# Supplementary note: redesigning a minibinder against an antibiotic biosynthesis monooxygenase

## The starting design and how it sat

The target was an antibiotic biosynthesis monooxygenase from an uncultured *Draconibacterium* species, and the sequence used may be a single domain of it. The binder was a 76-residue minibinder. All structures and binding outcomes described here were computed, and none was measured in an experiment.

Target sequence: MMFSVIYSFQVKKGSEKLFEADWKELTKMFRDFAGGLGSRLHLAEENSYIAYAQWPNKKAWEEAGNKLPEEALEVRIRMRNSCEAMKTLHQLHLVEDMLVK

Starting binder sequence: MNLSEEEKEKIIKEMNRIIEKYLNSDNDEKELEYIRKKAKKFYEKYGDVLSDLRKRILKDILEQIDIDLEKKKLKQ

The site on the target was a helical stretch, from Glu70 to Asn81, followed by a strand, from Glu84 to Lys87, with Lys12 and Cys83 nearby in loops. In the model, the binder laid its helices 1 and 3 against this surface, while helix 2 stayed away from it. Binder residues Ile19, Leu23, Leu53, Ile57 and Ile61 supplied the greasy contacts, mostly around target Leu73 and Ile77. Binder Tyr22 reached target Arg80 and Asn81. Around them sat charged pairs: binder Glu20 with target Arg76, Arg54 with Glu70, Arg56 with Glu74, Asp68 with Lys12 and Lys71 with Glu84. The loop after helix 1 approached the target's strand, where the side chain of binder Asn27 hydrogen-bonded to the backbone of Glu84.

Each trial below was compared with the baseline, meaning the best design up to that point.

## Helix 1 and its partners on helix 3

Trial 1 combined Lys13Ala/Leu23Ile/Asp68Thr. For binding to the target, this combination was predicted to be beneficial, and it became the baseline. Position 13 had no steady contact before or after. Ile23 still packed on target Arg76 and Ile77, and its backbone now hydrogen-bonded to Arg80. Thr68 gave up the salt bridge to Lys12. Elsewhere, the side chain of binder Asp26 gained a hydrogen bond to the backbone of Met86, and Asn27 gained one to Arg80. These gains in the loop may have outweighed the lost ion pair, but the three substitutions were not separated.

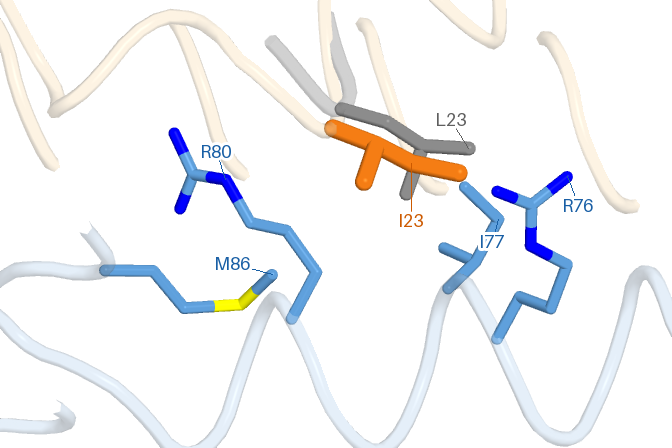
Close-up of Leu23Ile, with the old side chain in gray, the new one in orange and target residues Arg76, Ile77, Arg80 and Met86 in blue. Only one of the repeated predictions is pictured each time, with dashes for its possible hydrogen bonds; the text goes by what most predictions agree on, which may be fewer bonds.

Trial 2 carried Ile19Met/Tyr22Phe/Leu53Gly. The variant was scored against the baseline, and its predicted binding was judged far worse, so the baseline stayed. Met19 kept Leu73 and added Ile77. Phe22 still packed on Ile77 and Arg80 but lost the hydrogen bond to Asn81. Gly53 retained only a marginal contact with Glu70, where Leu53 had packed. The loop also lost the bond from Asp26 to Met86. Glycine has no side chain to fill the space leucine had occupied, which may have contributed, though the trial did not isolate it.

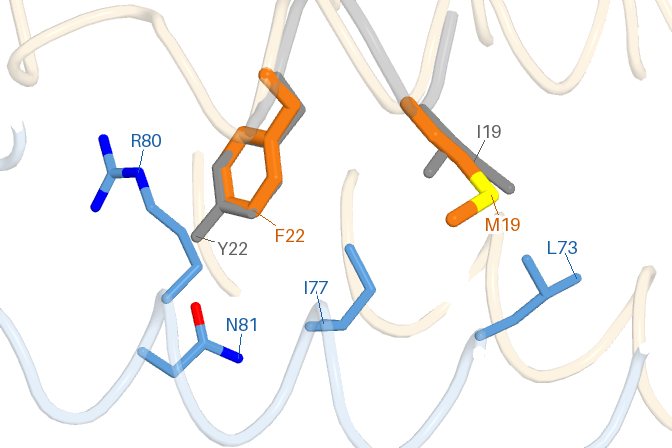
Close-up of Tyr22Phe and Ile19Met beside target residues Leu73, Ile77, Arg80 and Asn81.

## Position 20, the loop and the middle of helix 3

Trial 3 turned to Glu20Val/Asn27Lys/Ile61Asp. It was predicted to hurt binding to the target, and the baseline was kept. The modelled binder settled in a different pose, so the contacts cannot be compared one for one. Val20 no longer paired with Arg76 and only grazed Glu62. Lys27 lost the hydrogen bonds to Arg80 and Glu84 and lay loosely near Met86 and Lys87. Asp61 gave up packing on Ile77 for a salt bridge with Arg80. One plausible factor was the positive charge of Lys27 in a neighbourhood that already held target Arg80 and Lys87.

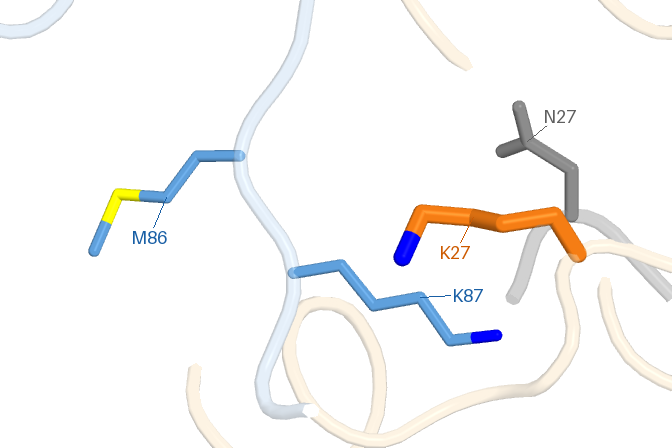
Close-up of Asn27Lys near target residues Met86 and Lys87, with the old binder laid onto the new pose.

Trial 4 tested Glu20Ser/Ile57Gln/Ile61Phe. For binding to the target, the combination was predicted to be strongly detrimental, and the baseline did not change. In the baseline, Glu20 paired with Arg76, Ile57 packed on Leu73, Glu74 and Ile77, and Ile61 packed on Ile77. The model of the variant was too uncertain to show what replaced those contacts. Polar Gln57 would be expected to suit the greasy patch of Leu73 and Ile77 less well than isoleucine, but the blame cannot be divided among the three.

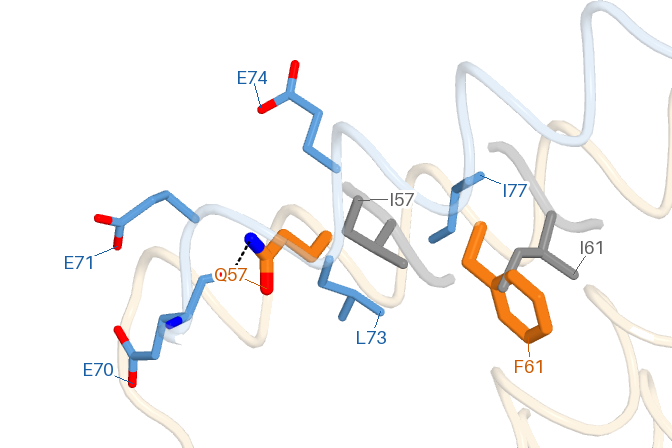
Close-up of Ile57Gln and Ile61Phe beside target residues Glu70, Glu71, Leu73, Glu74 and Ile77.

Trial 5 brought together Ile23Leu/Asn27Tyr/Ile65Leu. The variant was compared with the baseline, and its predicted binding was judged worse; the baseline remained. Leu23 packed on Arg76, Ile77 and Arg80 but lost its backbone hydrogen bond to Arg80. Tyr27 made broad contact with Arg80, Glu84, Ala85 and Met86, and its side chain hydrogen-bonded to the backbone of Arg80. Position 65 had no steady contact in either version. Meanwhile, neighbouring Asp26 lost its salt bridge with Lys87 and its bond to Met86. The bulk of tyrosine may have crowded Asp26 out, so that contact gained at one loop position was paid for at the next.

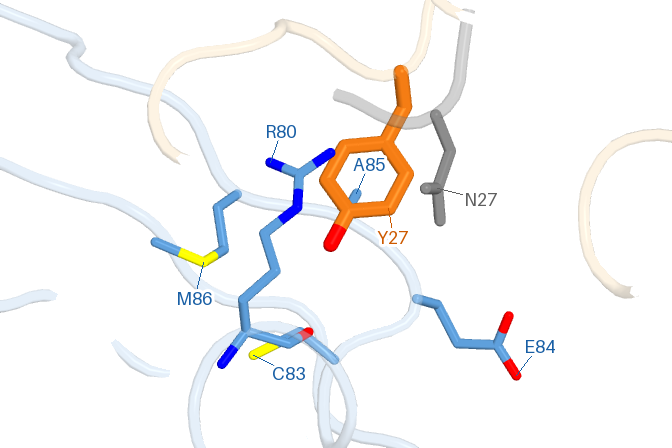
Close-up of Asn27Tyr beside target residues Arg80, Cys83, Glu84, Ala85 and Met86.

Trial 6 paired Ile23Leu/Asp26Glu. It was predicted to leave binding essentially unchanged, and the baseline was retained. Leu23 again packed on Arg76, Ile77 and Arg80 without the backbone hydrogen bond. Glu26 still packed on Lys87, but its side chain now bonded to the backbone of Thr88 instead of Met86. Binder Gln64 gained a hydrogen bond to Lys12, while Tyr22, Leu53 and Ile57 each lost a contact. Both substitutions preserved the character of the side chain, greasy in one case and acidic in the other, which fits a small net effect.

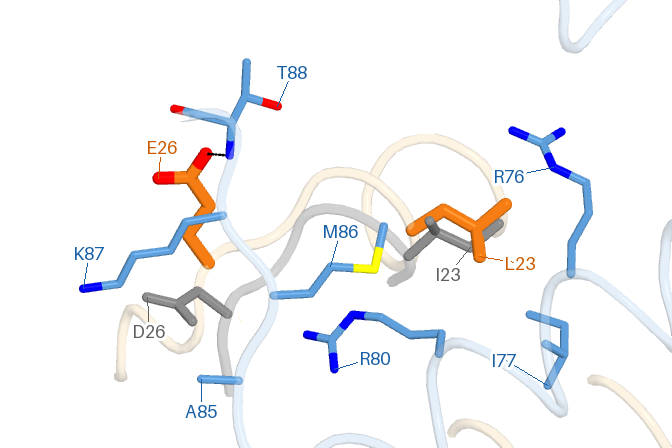
Close-up of Ile23Leu and Asp26Glu beside target residues Arg76, Ile77, Arg80, Ala85, Met86, Lys87 and Thr88.

## The helix 3 face and the loop beside the strand

Trial 7 introduced Ile57Leu/Asp60Met. For binding to the target, the pair was predicted to be beneficial, and it was carried forward as the new baseline. Leu57 packed on the same residues as Ile57 had: Leu73, Glu74 and Ile77. Asp60 had made no steady contact, whereas Met60 packed on Glu74, Ile77 and Arg78. Some hydrogen bonds from Ile23 and Asp26 were lost. The likeliest reason for the gain was the greasy surface that methionine added beside Ile77, although Leu57 changed at the same time.

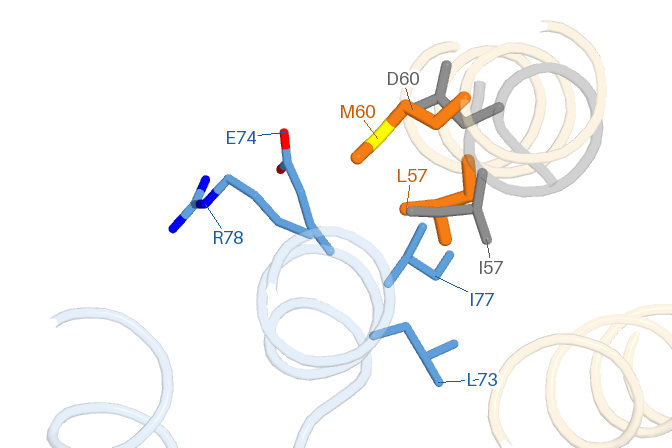
Close-up of Ile57Leu and Asp60Met beside target residues Leu73, Glu74, Ile77 and Arg78.

Trial 8 joined Glu20Met/Asp26Gln/Lys37Arg/Lys71Glu. The variant was scored against the baseline and its predicted binding was judged better, so all four substitutions were kept. Met20 exchanged the salt bridge with Arg76 for packing on the same residue. Asp26 had by then only a loose hold on Arg80 and Met86, and Gln26 restored a side-chain hydrogen bond to the backbone of Met86. Positions 37 and 71 had no steady contact before or after. The gain may have come from the bond regained by Gln26, but Met20 could equally have contributed.

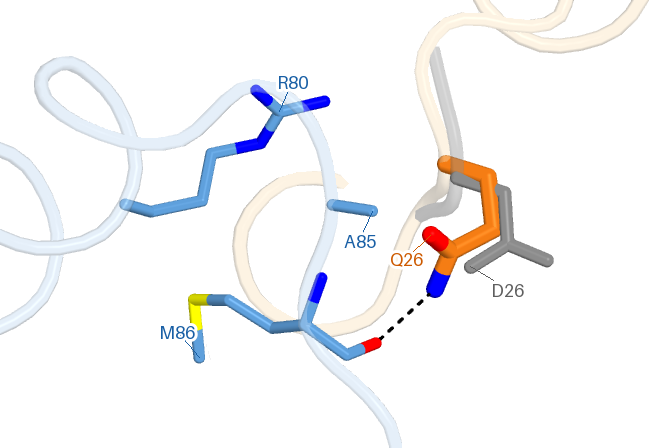
Close-up of Asp26Gln beside target residues Arg80, Ala85 and Met86.

## The loop and the arginine on helix 3

Trial 9 examined Ile23Leu/Gln26His/Arg54Gln. It was predicted to hurt binding badly, and the baseline stood. Before the change, Ile23 packed on Arg76 and Ile77, Gln26 bonded to the backbone of Met86, and Arg54 both packed on and paired with Glu70. The variant gave no reliable model of the new contacts. Gln54 has no charge with which to pair with Glu70, a possible reason for the loss, but His26 came with it.

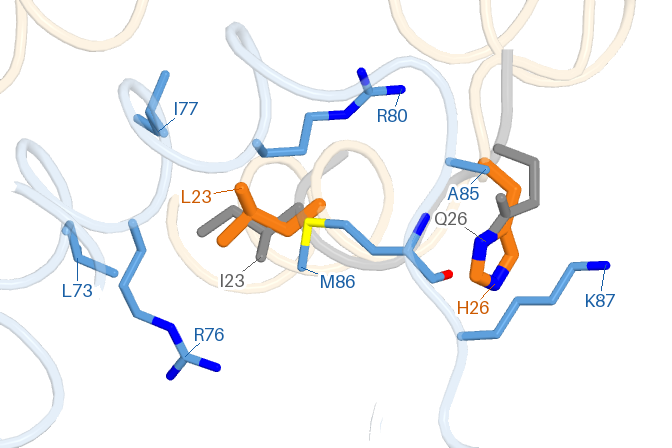
Close-up of Ile23Leu and Gln26His, laid onto the earlier design's pose, beside target residues Leu73, Arg76, Ile77, Arg80, Ala85, Met86 and Lys87.

Trial 10 substituted the same loop and helix 3 positions differently, with Gln26Phe/Arg54Ile. For binding to the target, the pair was predicted to be strongly detrimental, and the baseline was unchanged. The same two baseline anchors were at stake, Gln26 on Met86 and Arg54 on Glu70, and again the modelled placement was too unsure to read. Neither phenylalanine nor isoleucine has a polar side chain to replace those interactions. Which loss mattered more remained open.

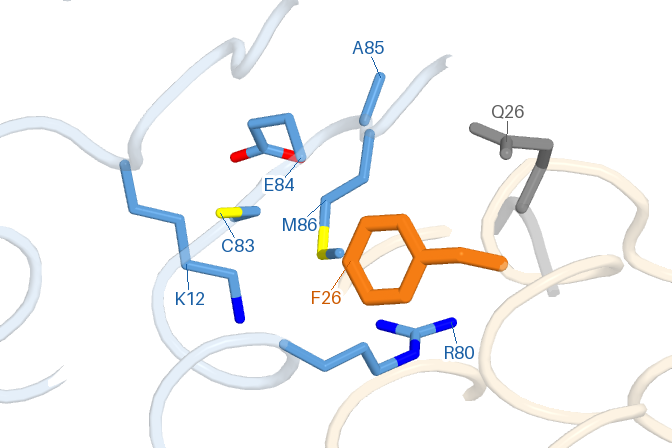
Close-up of Gln26Phe, laid onto the earlier design's pose, beside target residues Lys12, Arg80, Cys83, Glu84, Ala85 and Met86.

Trial 11 combined Met15Gln/Asn27Asp. The variant was set against the baseline, and its predicted binding was judged better; it became the new baseline. Met15 had touched Glu70 only lightly, and Gln15 made no steady contact. Asn27 had hydrogen-bonded to Arg80 and to the backbone of Glu84. Asp27 formed salt bridges with both Lys12 and Arg80, and its backbone bonded to that of Glu84. Gln26 also gained a backbone hydrogen bond to Arg80 and packing on Ala85. A negative charge between two positive target residues is a sensible explanation, though Gln15 was not tested apart from it.

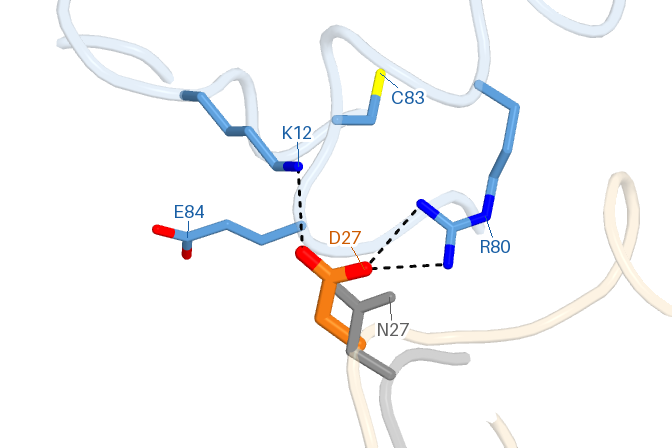
Close-up of Asn27Asp beside target residues Lys12, Arg80, Cys83 and Glu84.

Trial 12 carried Arg54Trp/Thr68Asp. It was predicted to hurt binding strongly, and the baseline was kept. Trp54 packed on Glu70 and Leu73 and hydrogen-bonded to Glu70, but the salt bridge was gone. Asp68 replaced a hydrogen bond to Lys12 with a salt bridge. Farther off, Ile19 lost Leu73, and Gln26 lost both Arg80 and Ala85. The local contacts looked reasonable and do not account for so large a drop; the bulk of tryptophan may have disturbed the fit elsewhere.

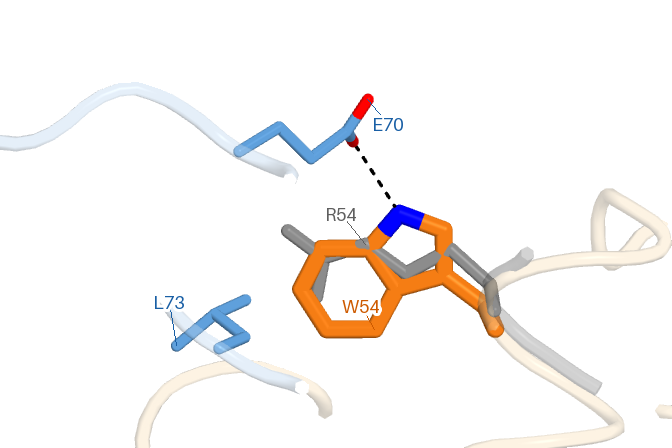
Close-up of Arg54Trp beside target residues Glu70 and Leu73.

## Helix 1 revisited, with the helix 3 contacts

Trial 13 paired Ala13Lys/Ile23Leu. For binding to the target, the pair was predicted to be neutral, and the baseline stayed. Position 13 remained without a steady contact, and Leu23 packed on Arg76 and Ile77 just as Ile23 had. Isoleucine and leucine are similar in size and greasiness, which fits the result.

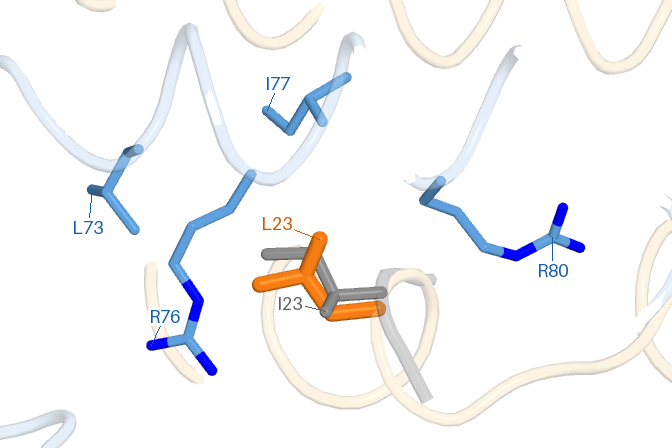
Close-up of Ile23Leu beside target residues Leu73, Arg76, Ile77 and Arg80.

Trial 14 changed four helix 3 positions at once: Leu53His/Arg54Leu/Leu57Tyr/Thr68Ala. The variant was scored against the baseline, and its predicted binding was judged far worse, leaving the baseline in place. The starting contacts were Leu53 on Glu70 and Glu71, Arg54 on Glu70, Leu57 on Leu73, Glu74 and Ile77, and Thr68 on Lys12. No dependable model showed their replacements. Loss of the charge at position 54 may have played a part, but with four changes together no single cause can be named.

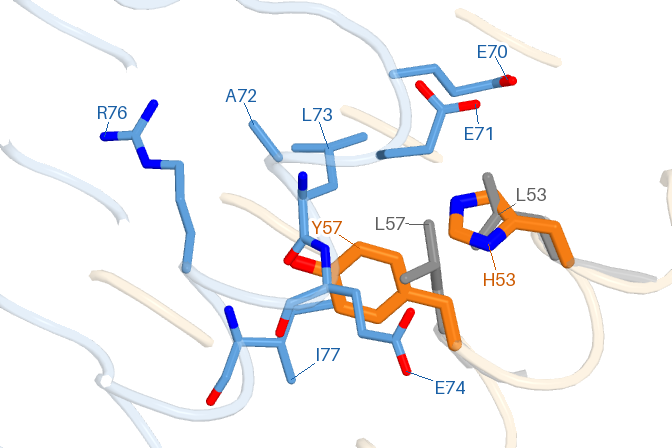
Close-up of Leu57Tyr and Leu53His, laid onto the earlier design's pose, beside target residues Glu70, Glu71, Ala72, Leu73, Glu74, Arg76 and Ile77.

Trial 15 tested Tyr22Leu/Ile23Leu. It was predicted to weaken binding greatly, and the baseline was retained. Tyr22 had packed on Arg80 and Asn81 and hydrogen-bonded to both, through its backbone to Arg80. Leu22 made no steady contact, and Leu23 merely brushed Thr88. Gln26 lost its contacts with Arg80 and Ala85, and Asp27 its salt bridge with Lys12. Because Ile23Leu had been predicted neutral alongside Ala13Lys, suspicion falls on Tyr22Leu, which removed both the aromatic ring and the hydroxyl.

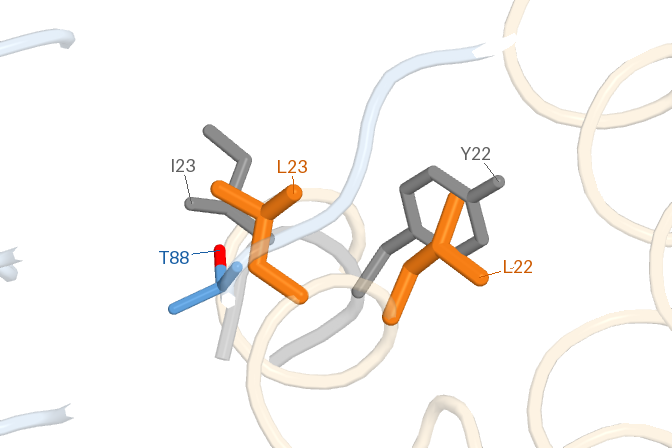
Close-up of Ile23Leu and Tyr22Leu near target residue Thr88, with the old binder laid onto the new pose.

Trial 16 joined Tyr22Phe/Gln64Met. For binding to the target, this pair was predicted to be neutral, and the baseline did not move. Phe22 lost the hydrogen bond to Asn81 but packed on Ile77 and Arg80 and kept its backbone bond to Arg80. Met64 packed on Ile77, Arg78 and Asn81, where Gln64 had touched only Asn81, while Met60 lost Ile77 and Arg78. The retained aromatic ring may explain why position 22 tolerated the change, although Met64 could have masked a small cost.

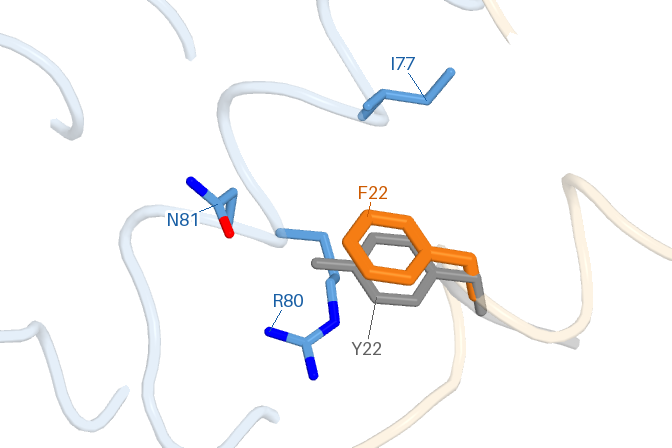
Close-up of Tyr22Phe beside target residues Ile77, Arg80 and Asn81.

Trial 17 combined Asp27Lys/Arg54Lys. The variant was compared with the baseline, and its predicted binding was judged worse, so the baseline held. Lys27 lost both salt bridges and sat close to the like charges of Lys12 and Arg80, though its side chain bonded to the backbone of Arg80 and Cys83. Lys54 kept the salt bridge with Glu70 but not the packing. Tyr22, Ser25 and Gln26 each lost a hydrogen bond to Arg80. Repulsion between like charges around position 27 is the simplest explanation, with some contribution from Lys54 possible.

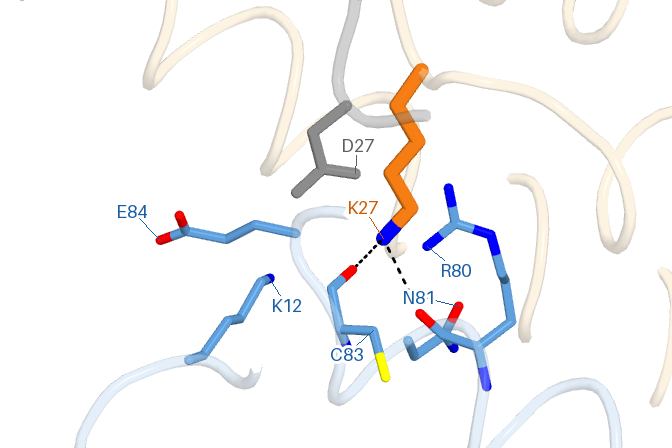
Close-up of Asp27Lys beside target residues Lys12, Arg80, Asn81, Cys83 and Glu84.

## The final design and what this target wants

The best design overall was the baseline set in trial 11, which joined the substitutions of trials 1, 7, 8 and 11. Its binding was predicted to be far better than that of the starting design, and its interface was modelled with confidence.

Final binder sequence: MNLSEEEKEKIIAEQNRIIMKYINSQDDEKELEYIRRKAKKFYEKYGDVLSDLRKRLLKMILEQIDITLEEKKLKQ

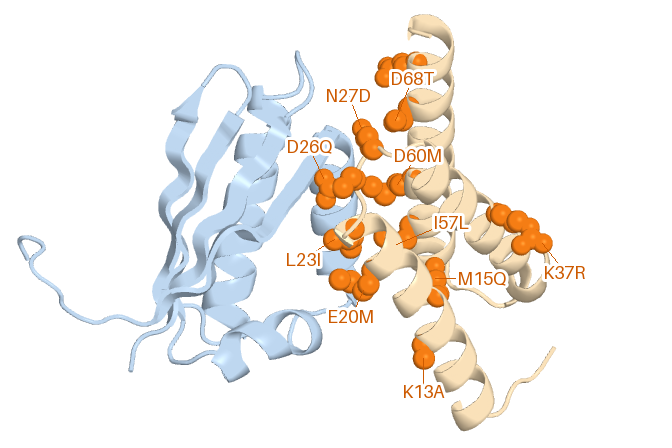
The whole final complex, with the target in pale blue, the binder in pale orange and the side chains that differ from the start shown as orange spheres.

The predictions favored a greasy core against target Leu73 and Ile77. Binder positions 19, 53, 57, 60 and 61 supplied it, with leucine or isoleucine at 57 and methionine at 60. Polar replacements at 53, 57 and 61 appeared only in losing combinations, as did glycine at 53. Position 23 accepted isoleucine or leucine. At position 22 an aromatic side chain seemed important: phenylalanine was tolerated beside Met64, whereas leucine accompanied a large loss.

The loop wanted side chains matched to the target's positive charges and exposed backbone. Aspartate at 27 suited Lys12 and Arg80, while lysine there fell in both trials that included it, and bulky tyrosine also fared worse. Glutamine at 26 reached the backbone of Met86; histidine and phenylalanine failed there, but only when Arg54 was changed too.

Arginine at 54, packed on and paired with Glu70, is best kept. Every combination that replaced it was predicted to be worse, even with lysine, although it was never changed alone. Position 20 accepted methionine packed on Arg76, while valine and serine appeared only in losing combinations. For a new binder to this site, the predictions therefore favor a greasy helical face, an aromatic residue near Arg80, an acid between Lys12 and Arg80, and an arginine facing Glu70. They advise against positive charge in the loop and polar side chains in the core.